Engineer: The target is a DUF2958 domain-containing protein from Bacteroidales: MELLTEEIISKFENHPIGSQAGKGLEAEVLVKYFNPCGAGTWLITEAEREGDDWRLFGFCHIFEWEWGYLMLSDLEAIQLPFGLTIERDLYTTKRYVRDFISTDK

The starting binder is a nanobody: EVQLVESGGGLVQPGRSLTLSCAASGFIFSIATMGWYRQAPGKQRELVAAIVDRLIKYADSVKGRFTISRDNAKNSIYLQMNSLRPEDTALYYCAAHDAYKRNDDLYWGQGTQVTVSS

Structure prediction before any mutation:
């Protein structure tokens, strides 16, 4: 699956690293990436070009929720069972980090 | 223990249809990745189709002819095979990856034979 679209690139360009500093759980999620086969959720809130790649910042859950940085290419390189890859969430109406970690639907 | 039990294989003429079924147990079915592989004599086992949640992947050779589906209430996946060709002749395996499993290893069924012969 393509992890970038023109829409996502536009959101990244409008939300450089540091642009949502201090917002915490009120930060707007630009894109949610996830592992369809198991653990891994990445709520991206800020991004910045780094060469031909993107440096991403977000609230991420593998074993526990934590803030952190990653490269887009790191997500693109993940190979999952059945030849699957990391996916974008296409169906959520949630906007803020707190909405994605709530047990409410 | 994980169990995957395939059924629905058989001998059919080219152009006809078959439906394969796989009943699963021993893991949380609704969040697992499930799929079908096939192996023809003298060839390597190859992916046919996979499903997890709403995500579906097909091998190029079967796109438009085969449809994978999932029924969480019956802990089962299905493979609807239409417009069968002699080259679809193979032993078809159900496969599963448990979402709580940390490695990429798959659980395998015993296989069900599909033979397409004029």
């Amino acid at each position: 699956m393509e992890l970038l679209t023109e829409e996502i690139i536009s959101k990244f360009e409008n939300h450089p690293i540091g642009s949502q500093a201090g917002k915490g759980l009120e930060a707007e999620v630009l894109v949610k990436y996830f592992n369809p086969c198991g653990a891994g959720t990445w709520l991206i809130t800020e991004a910045e070009r780094e060469g031909d790649d993107w440096r991403l910042f977000g609230f991420c859950h593998i074993f526990e929720w934590e803030w952190g940085y990653l490269m887009l290419s790191d997500l693109e390189a993940i190979q999952l069972p059945f030849g699957l890859t990391i996916e974008r969430d296409l169906y959520t109406t949630k906007r803020y980090v707190r909405d994605f970690i709530s047990t409410d639907k | 223990e994980v169990q995957l039990v395939e059924s629905g294989g058989g001998l059919v003429q080219p152009g006809r249809s078959l439906t394969l079924s796989c009943a699963a147990s021993g893991f949380i079915f609704s969040i697992a990745t499930m799929g079908w592989y096939r192996q023809a004599p003298g060839k390597q086992r190859e992916l046919v189709a996979a499903i997890v949640d709403r995500l579906i992947k097909y091998a190029d050779s079967v796109k438009g002819r085969f449809t994978i589906s999932r029924d969480n209430a019956k802990n089962s996946i299905y493979l609807q095979m239409n417009s069968l060709r002699p080259e679809d002749t193979a032993l078809y395996y159900c496969a599963a990856h448990d979402a709580y499993k940390r490695n990429d290893d798959l659980y395998w069924g015993q296989g069900t034979q599909v033979t397409v012969s004029s």

Where does it sit?

Analyst: Mainly on target loops, around Pro36 and from Pro81 to Tyr91, with several binder side chains surrounding Phe82. All structures and binding changes here are computed predictions, not measurements. Numbering is sequential along each chain and follows no antibody scheme.

Engineer: What does p.Leu55Thr do in the binder's CDR2 loop?

Analyst: Leu55 rests against target Pro36, Leu84 and Glu87. The replacement is predicted to be tolerated, without gain, so leucine stays. Threonine touches only Glu87, but a hydrogen bond to it may offset the lost packing.

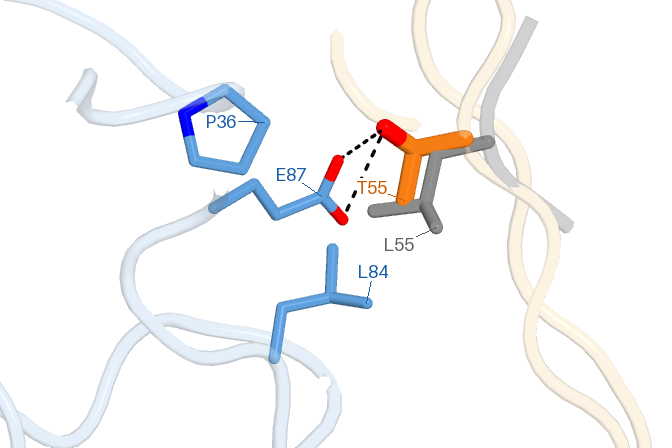
Replacement p.Leu55Thr, with the old side chain gray, the new one orange, and target Pro36, Leu84 and Glu87 blue. Dashes in these pictures mark polar contacts in a single prediction; the description keeps to bonds found in a majority of the models.

Engineer: And p.Leu55Gly, starting from those same leucine contacts?

Analyst: It ranks lower. No reliable pose emerges, but having no side chain probably sacrifices the packing with nothing in return.

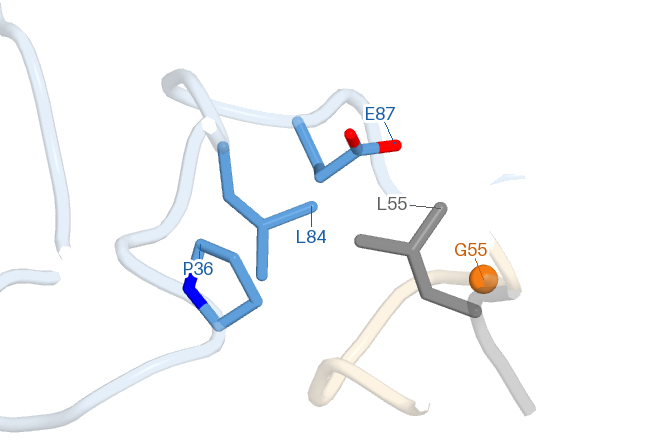
Variant p.Leu55Gly laid onto the earlier pose, beside target Pro36, Leu84 and Glu87.

Engineer: What about p.His97Asp in CDR3?

Analyst: His97 lies against target Pro81. The replacement is predicted to weaken binding. Its contacts are uncertain, though a short, charged side chain may suit the nonpolar proline ring poorly.

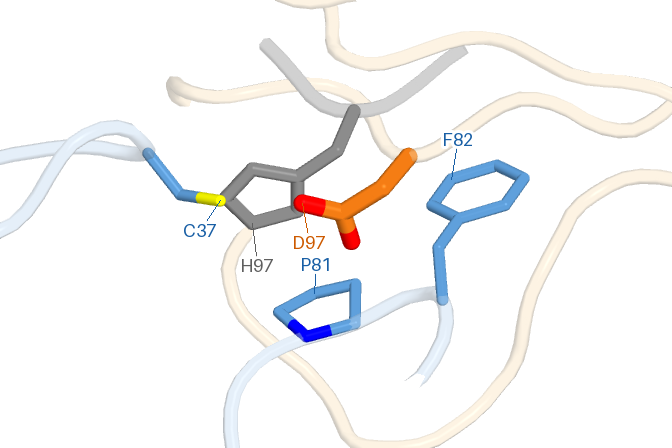
Replacement p.His97Asp with target Cys37, Pro81 and Phe82.

Engineer: How does p.Asp53Gly fare in CDR2?

Analyst: Asp53 has no consistent contact with the target. The variant is a poorer predicted binder. Glycine has none either, so contacts don't explain this; added loop flexibility is one possibility.

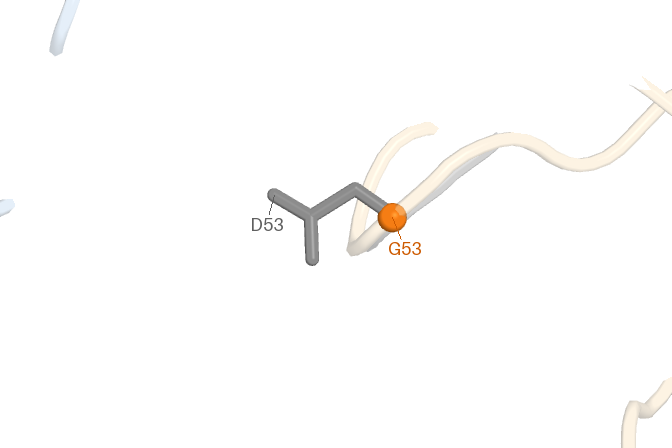
Replacement p.Asp53Gly, with no target residue near enough to draw.

Engineer: And p.Ala99Leu in CDR3?

Analyst: Ala99 just grazes target Cys37 and Gly38. The modelled interaction gets weaker. The variant cannot be placed reliably, but there may be too little room for leucine.

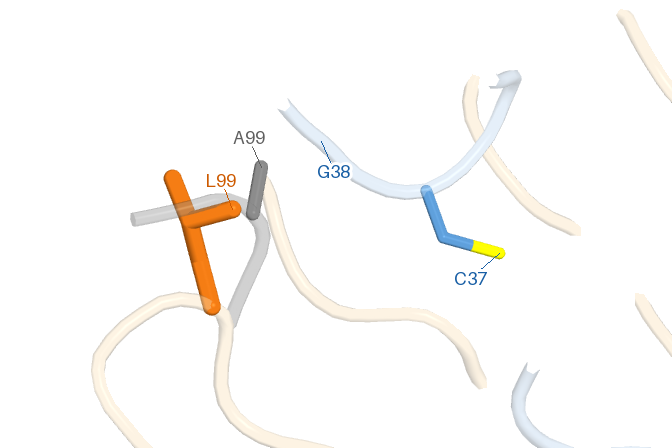
Replacement p.Ala99Leu with target Cys37 and Gly38.

Engineer: What happens with p.Lys57Leu in CDR2?

Analyst: Lys57 hydrogen-bonds to the backbone of target Gly83 and leans on Leu84. This trial ranks far lower. Its pose is uncertain, but leucine's side chain cannot donate that bond, a likely cause.

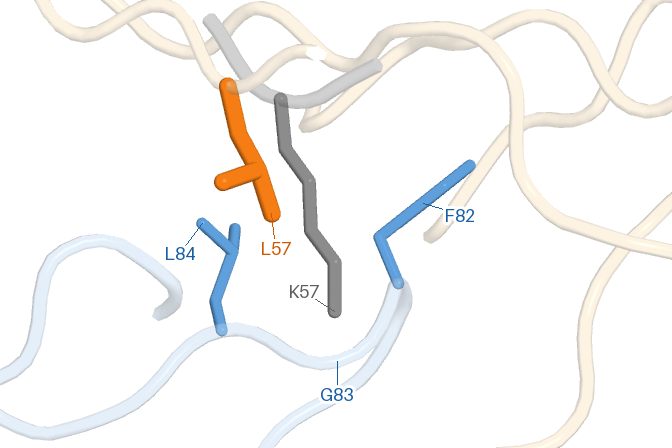
Replacement p.Lys57Leu with target Phe82, Gly83 and Leu84.

Engineer: What about p.His97Gln, at the histidine touching target Pro81?

Analyst: It is predicted to be damaging, and gives no dependable pose. Since neutral glutamine loses as well as aspartate, the histidine ring itself may be what suits the proline.

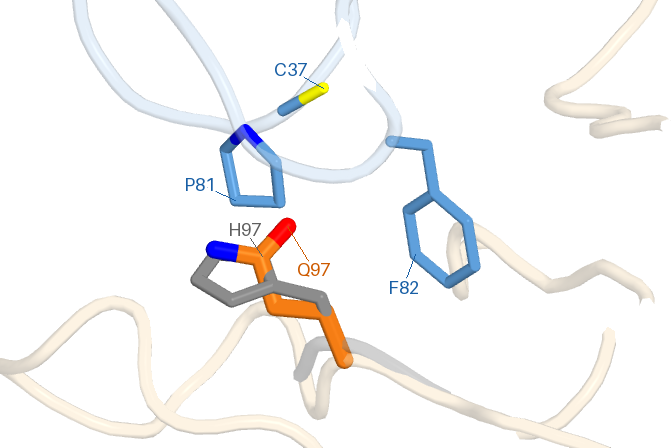
Replacement p.His97Gln with target Cys37, Pro81 and Phe82.

Engineer: And p.Gly35Leu in CDR1?

Analyst: Gly35 lightly brushes target Phe82. The variant is a much poorer predicted binder. Its placement is unresolved, but a side chain here plausibly crowds the space that receives Phe82.

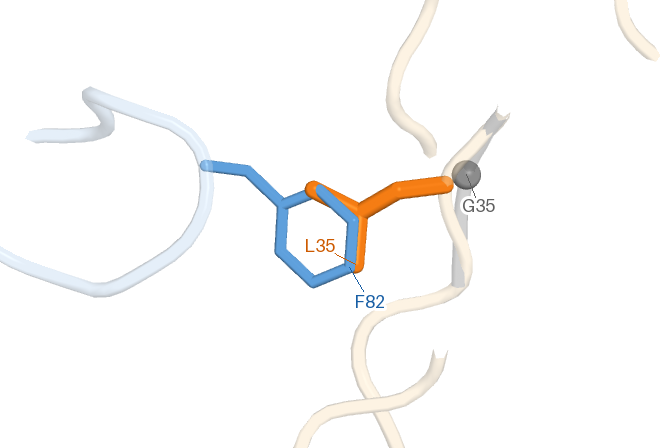
Variant p.Gly35Leu laid onto the earlier pose, beside target Phe82.

Engineer: How does p.Leu55Ile compare?

Analyst: Leucine touches target Pro36, Leu84 and Glu87. Isoleucine is predicted to strengthen binding, making this the best design so far. It keeps Pro36 and Glu87 and trades Leu84 for target Phe34. Branching nearer the backbone may fit this largely nonpolar patch better.

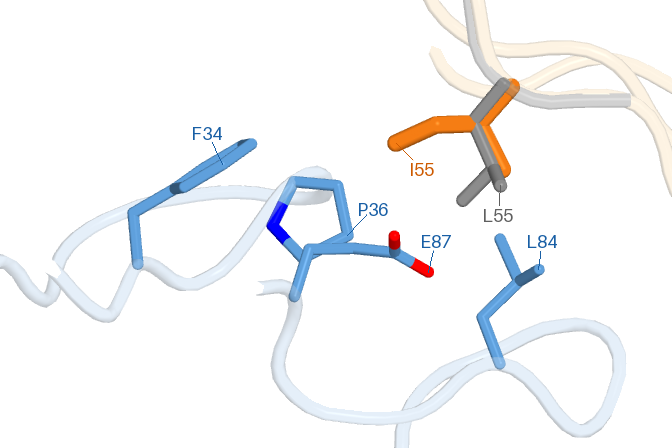
Replacement p.Leu55Ile with target Phe34, Pro36, Leu84 and Glu87.

Engineer: With Ile55 in place, what does p.Lys57Ser do?

Analyst: Here Lys57 lies against target Gly83 and Leu84, still bonding to the Gly83 backbone. The modelled interaction gets much weaker. There is no trustworthy pose, but serine is probably too short for that bond, suggesting that reach matters alongside polarity.

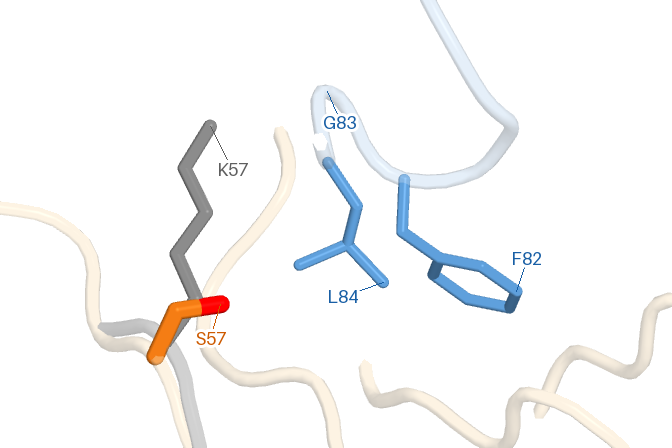
Variant p.Lys57Ser laid onto the earlier pose, beside target Phe82, Gly83 and Leu84.

Engineer: And p.Gly35Lys, at the glycine grazing target Phe82?

Analyst: It ranks lower than the best design so far. The binder adopts a different pose, in which Lys35 makes no stable target contact. As with leucine, bulk here seems to disturb the fit around Phe82.

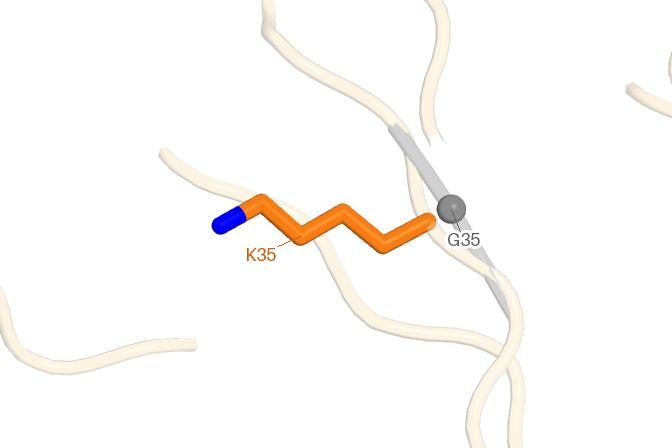
Replacement p.Gly35Lys, with the old binder laid onto the new pose and no target residue near enough to draw.

Engineer: What about p.Arg54Tyr in CDR2?

Analyst: Arg54 sits against target Tyr91. The replacement is predicted to be advantageous and is carried forward with Ile55. Tyr54 has the same partner, so the gain may come from an aromatic ring meeting Tyr91 more snugly than a flexible, charged chain does.

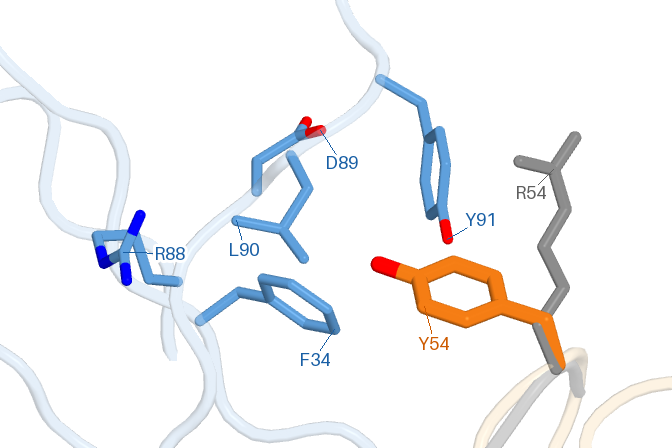
Replacement p.Arg54Tyr with target Phe34, Arg88, Asp89, Leu90 and Tyr91.

Engineer: How does p.Ala95Leu fare in CDR3?

Analyst: Ala95 touches target Phe82. The variant ranks about the same, so alanine stays. Leu95 also meets Phe82, while binder Asn103 gains a hydrogen bond to the target's Gln79 backbone and contact with Pro81. However, binder Asp104 loses Pro81 and Leu106 loses Phe82, so the changes may cancel.

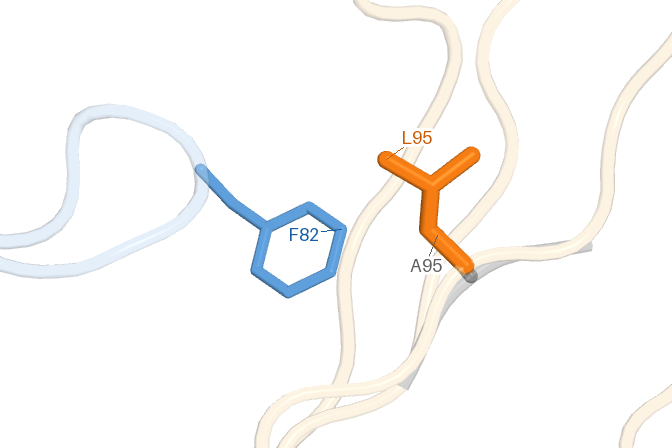
Replacement p.Ala95Leu with target Phe82.

Engineer: And p.Ile55Leu, now that Tyr54 is its neighbour?

Analyst: Ile55 contacts target Phe34, Pro36 and Glu87. Returning to leucine is predicted to weaken binding, so isoleucine remains. Leucine again touches Leu84 instead of Phe34, supporting the idea that reaching Phe34 helps.

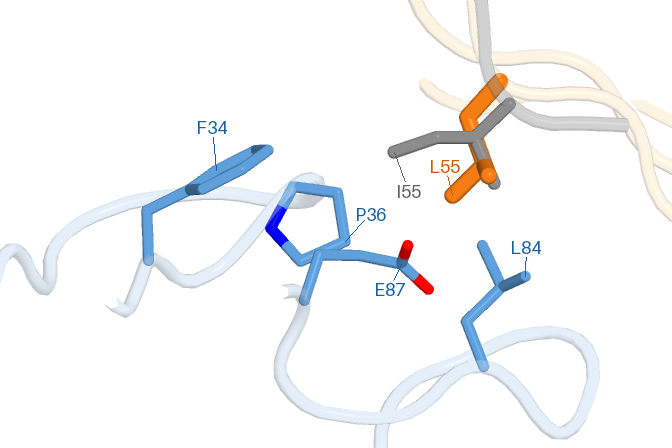
Replacement p.Ile55Leu with target Phe34, Pro36, Leu84 and Glu87.

Engineer: What does p.Ala95Thr do, where alanine meets target Phe82?

Analyst: It gives a poorer predicted binder. Threonine still touches Phe82, so contacts alone don't explain the drop. As the larger leucine is tolerated, the hydroxyl or the branching near the backbone is a likelier cause than size.

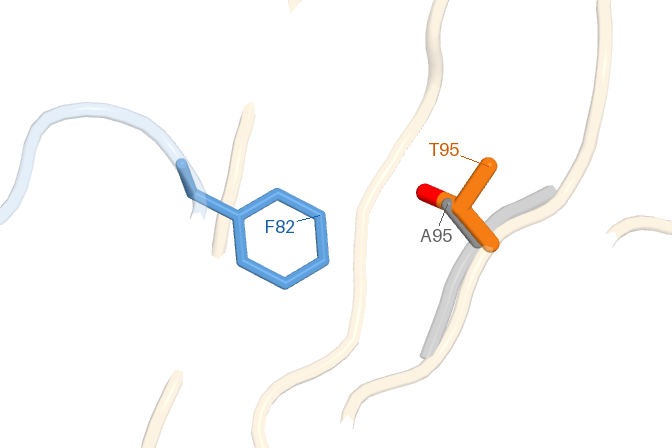
Replacement p.Ala95Thr with target Phe82.

Engineer: And p.Asp104Asn in CDR3?

Analyst: Asp104 rests on target Pro81. This trial ranks higher and becomes the best design so far. Asn104 keeps Pro81, adds target Leu80 and hydrogen-bonds to the Gln79 backbone, while binder Lys57 loses its packing against Gly83 but keeps its hydrogen bond. Unlike aspartate's carboxylate, the amide can donate to a backbone carbonyl, which may explain the gain.

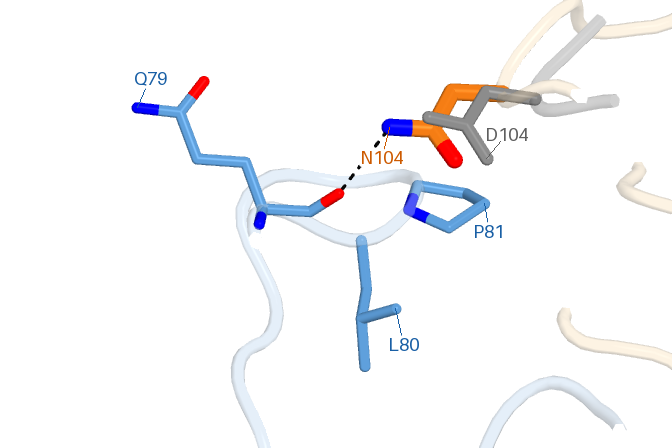
Replacement p.Asp104Asn with target Gln79, Leu80 and Pro81.

Engineer: Which design ranks highest overall?

Analyst: The one carrying p.Arg54Tyr/p.Leu55Ile/p.Asp104Asn is a far better predicted binder than the start, with moderate confidence in its modelled interface. Its sequence is: EVQLVESGGGLVQPGRSLTLSCAASGFIFSIATMGWYRQAPGKQRELVAAIVDYIIKYADSVKGRFTISRDNAKNSIYLQMNSLRPEDTALYYCAAHDAYKRNNDLYWGQGTQVTVSS

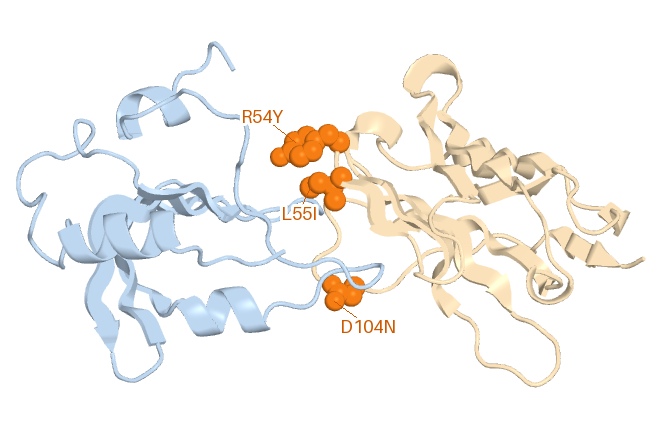
The final complex, with the target pale blue, the binder pale orange and side chains that differ from the start as orange spheres.

Engineer: What does this target want from a binder?

Analyst: The predictions favor a largely nonpolar pocket for target Phe82, lined by binder Thr33, Tyr37, Leu47, Ala50, Ala95 and Leu106, though of these only position 95 is varied. In CDR2, they favor aromatic Tyr54 against target Tyr91, branched Ile55 against Phe34 and Pro36, and a long hydrogen-bond donor, Lys57, reaching the Gly83 backbone. In CDR3, they favor the His97 ring on target Pro81 and the Asn104 amide by the Gln79 backbone.

On the binder, they argue against bulk at positions 35 and 99, glycine at 53 or 55, threonine at 95, and giving up the ring at 97 or the long donor at 57.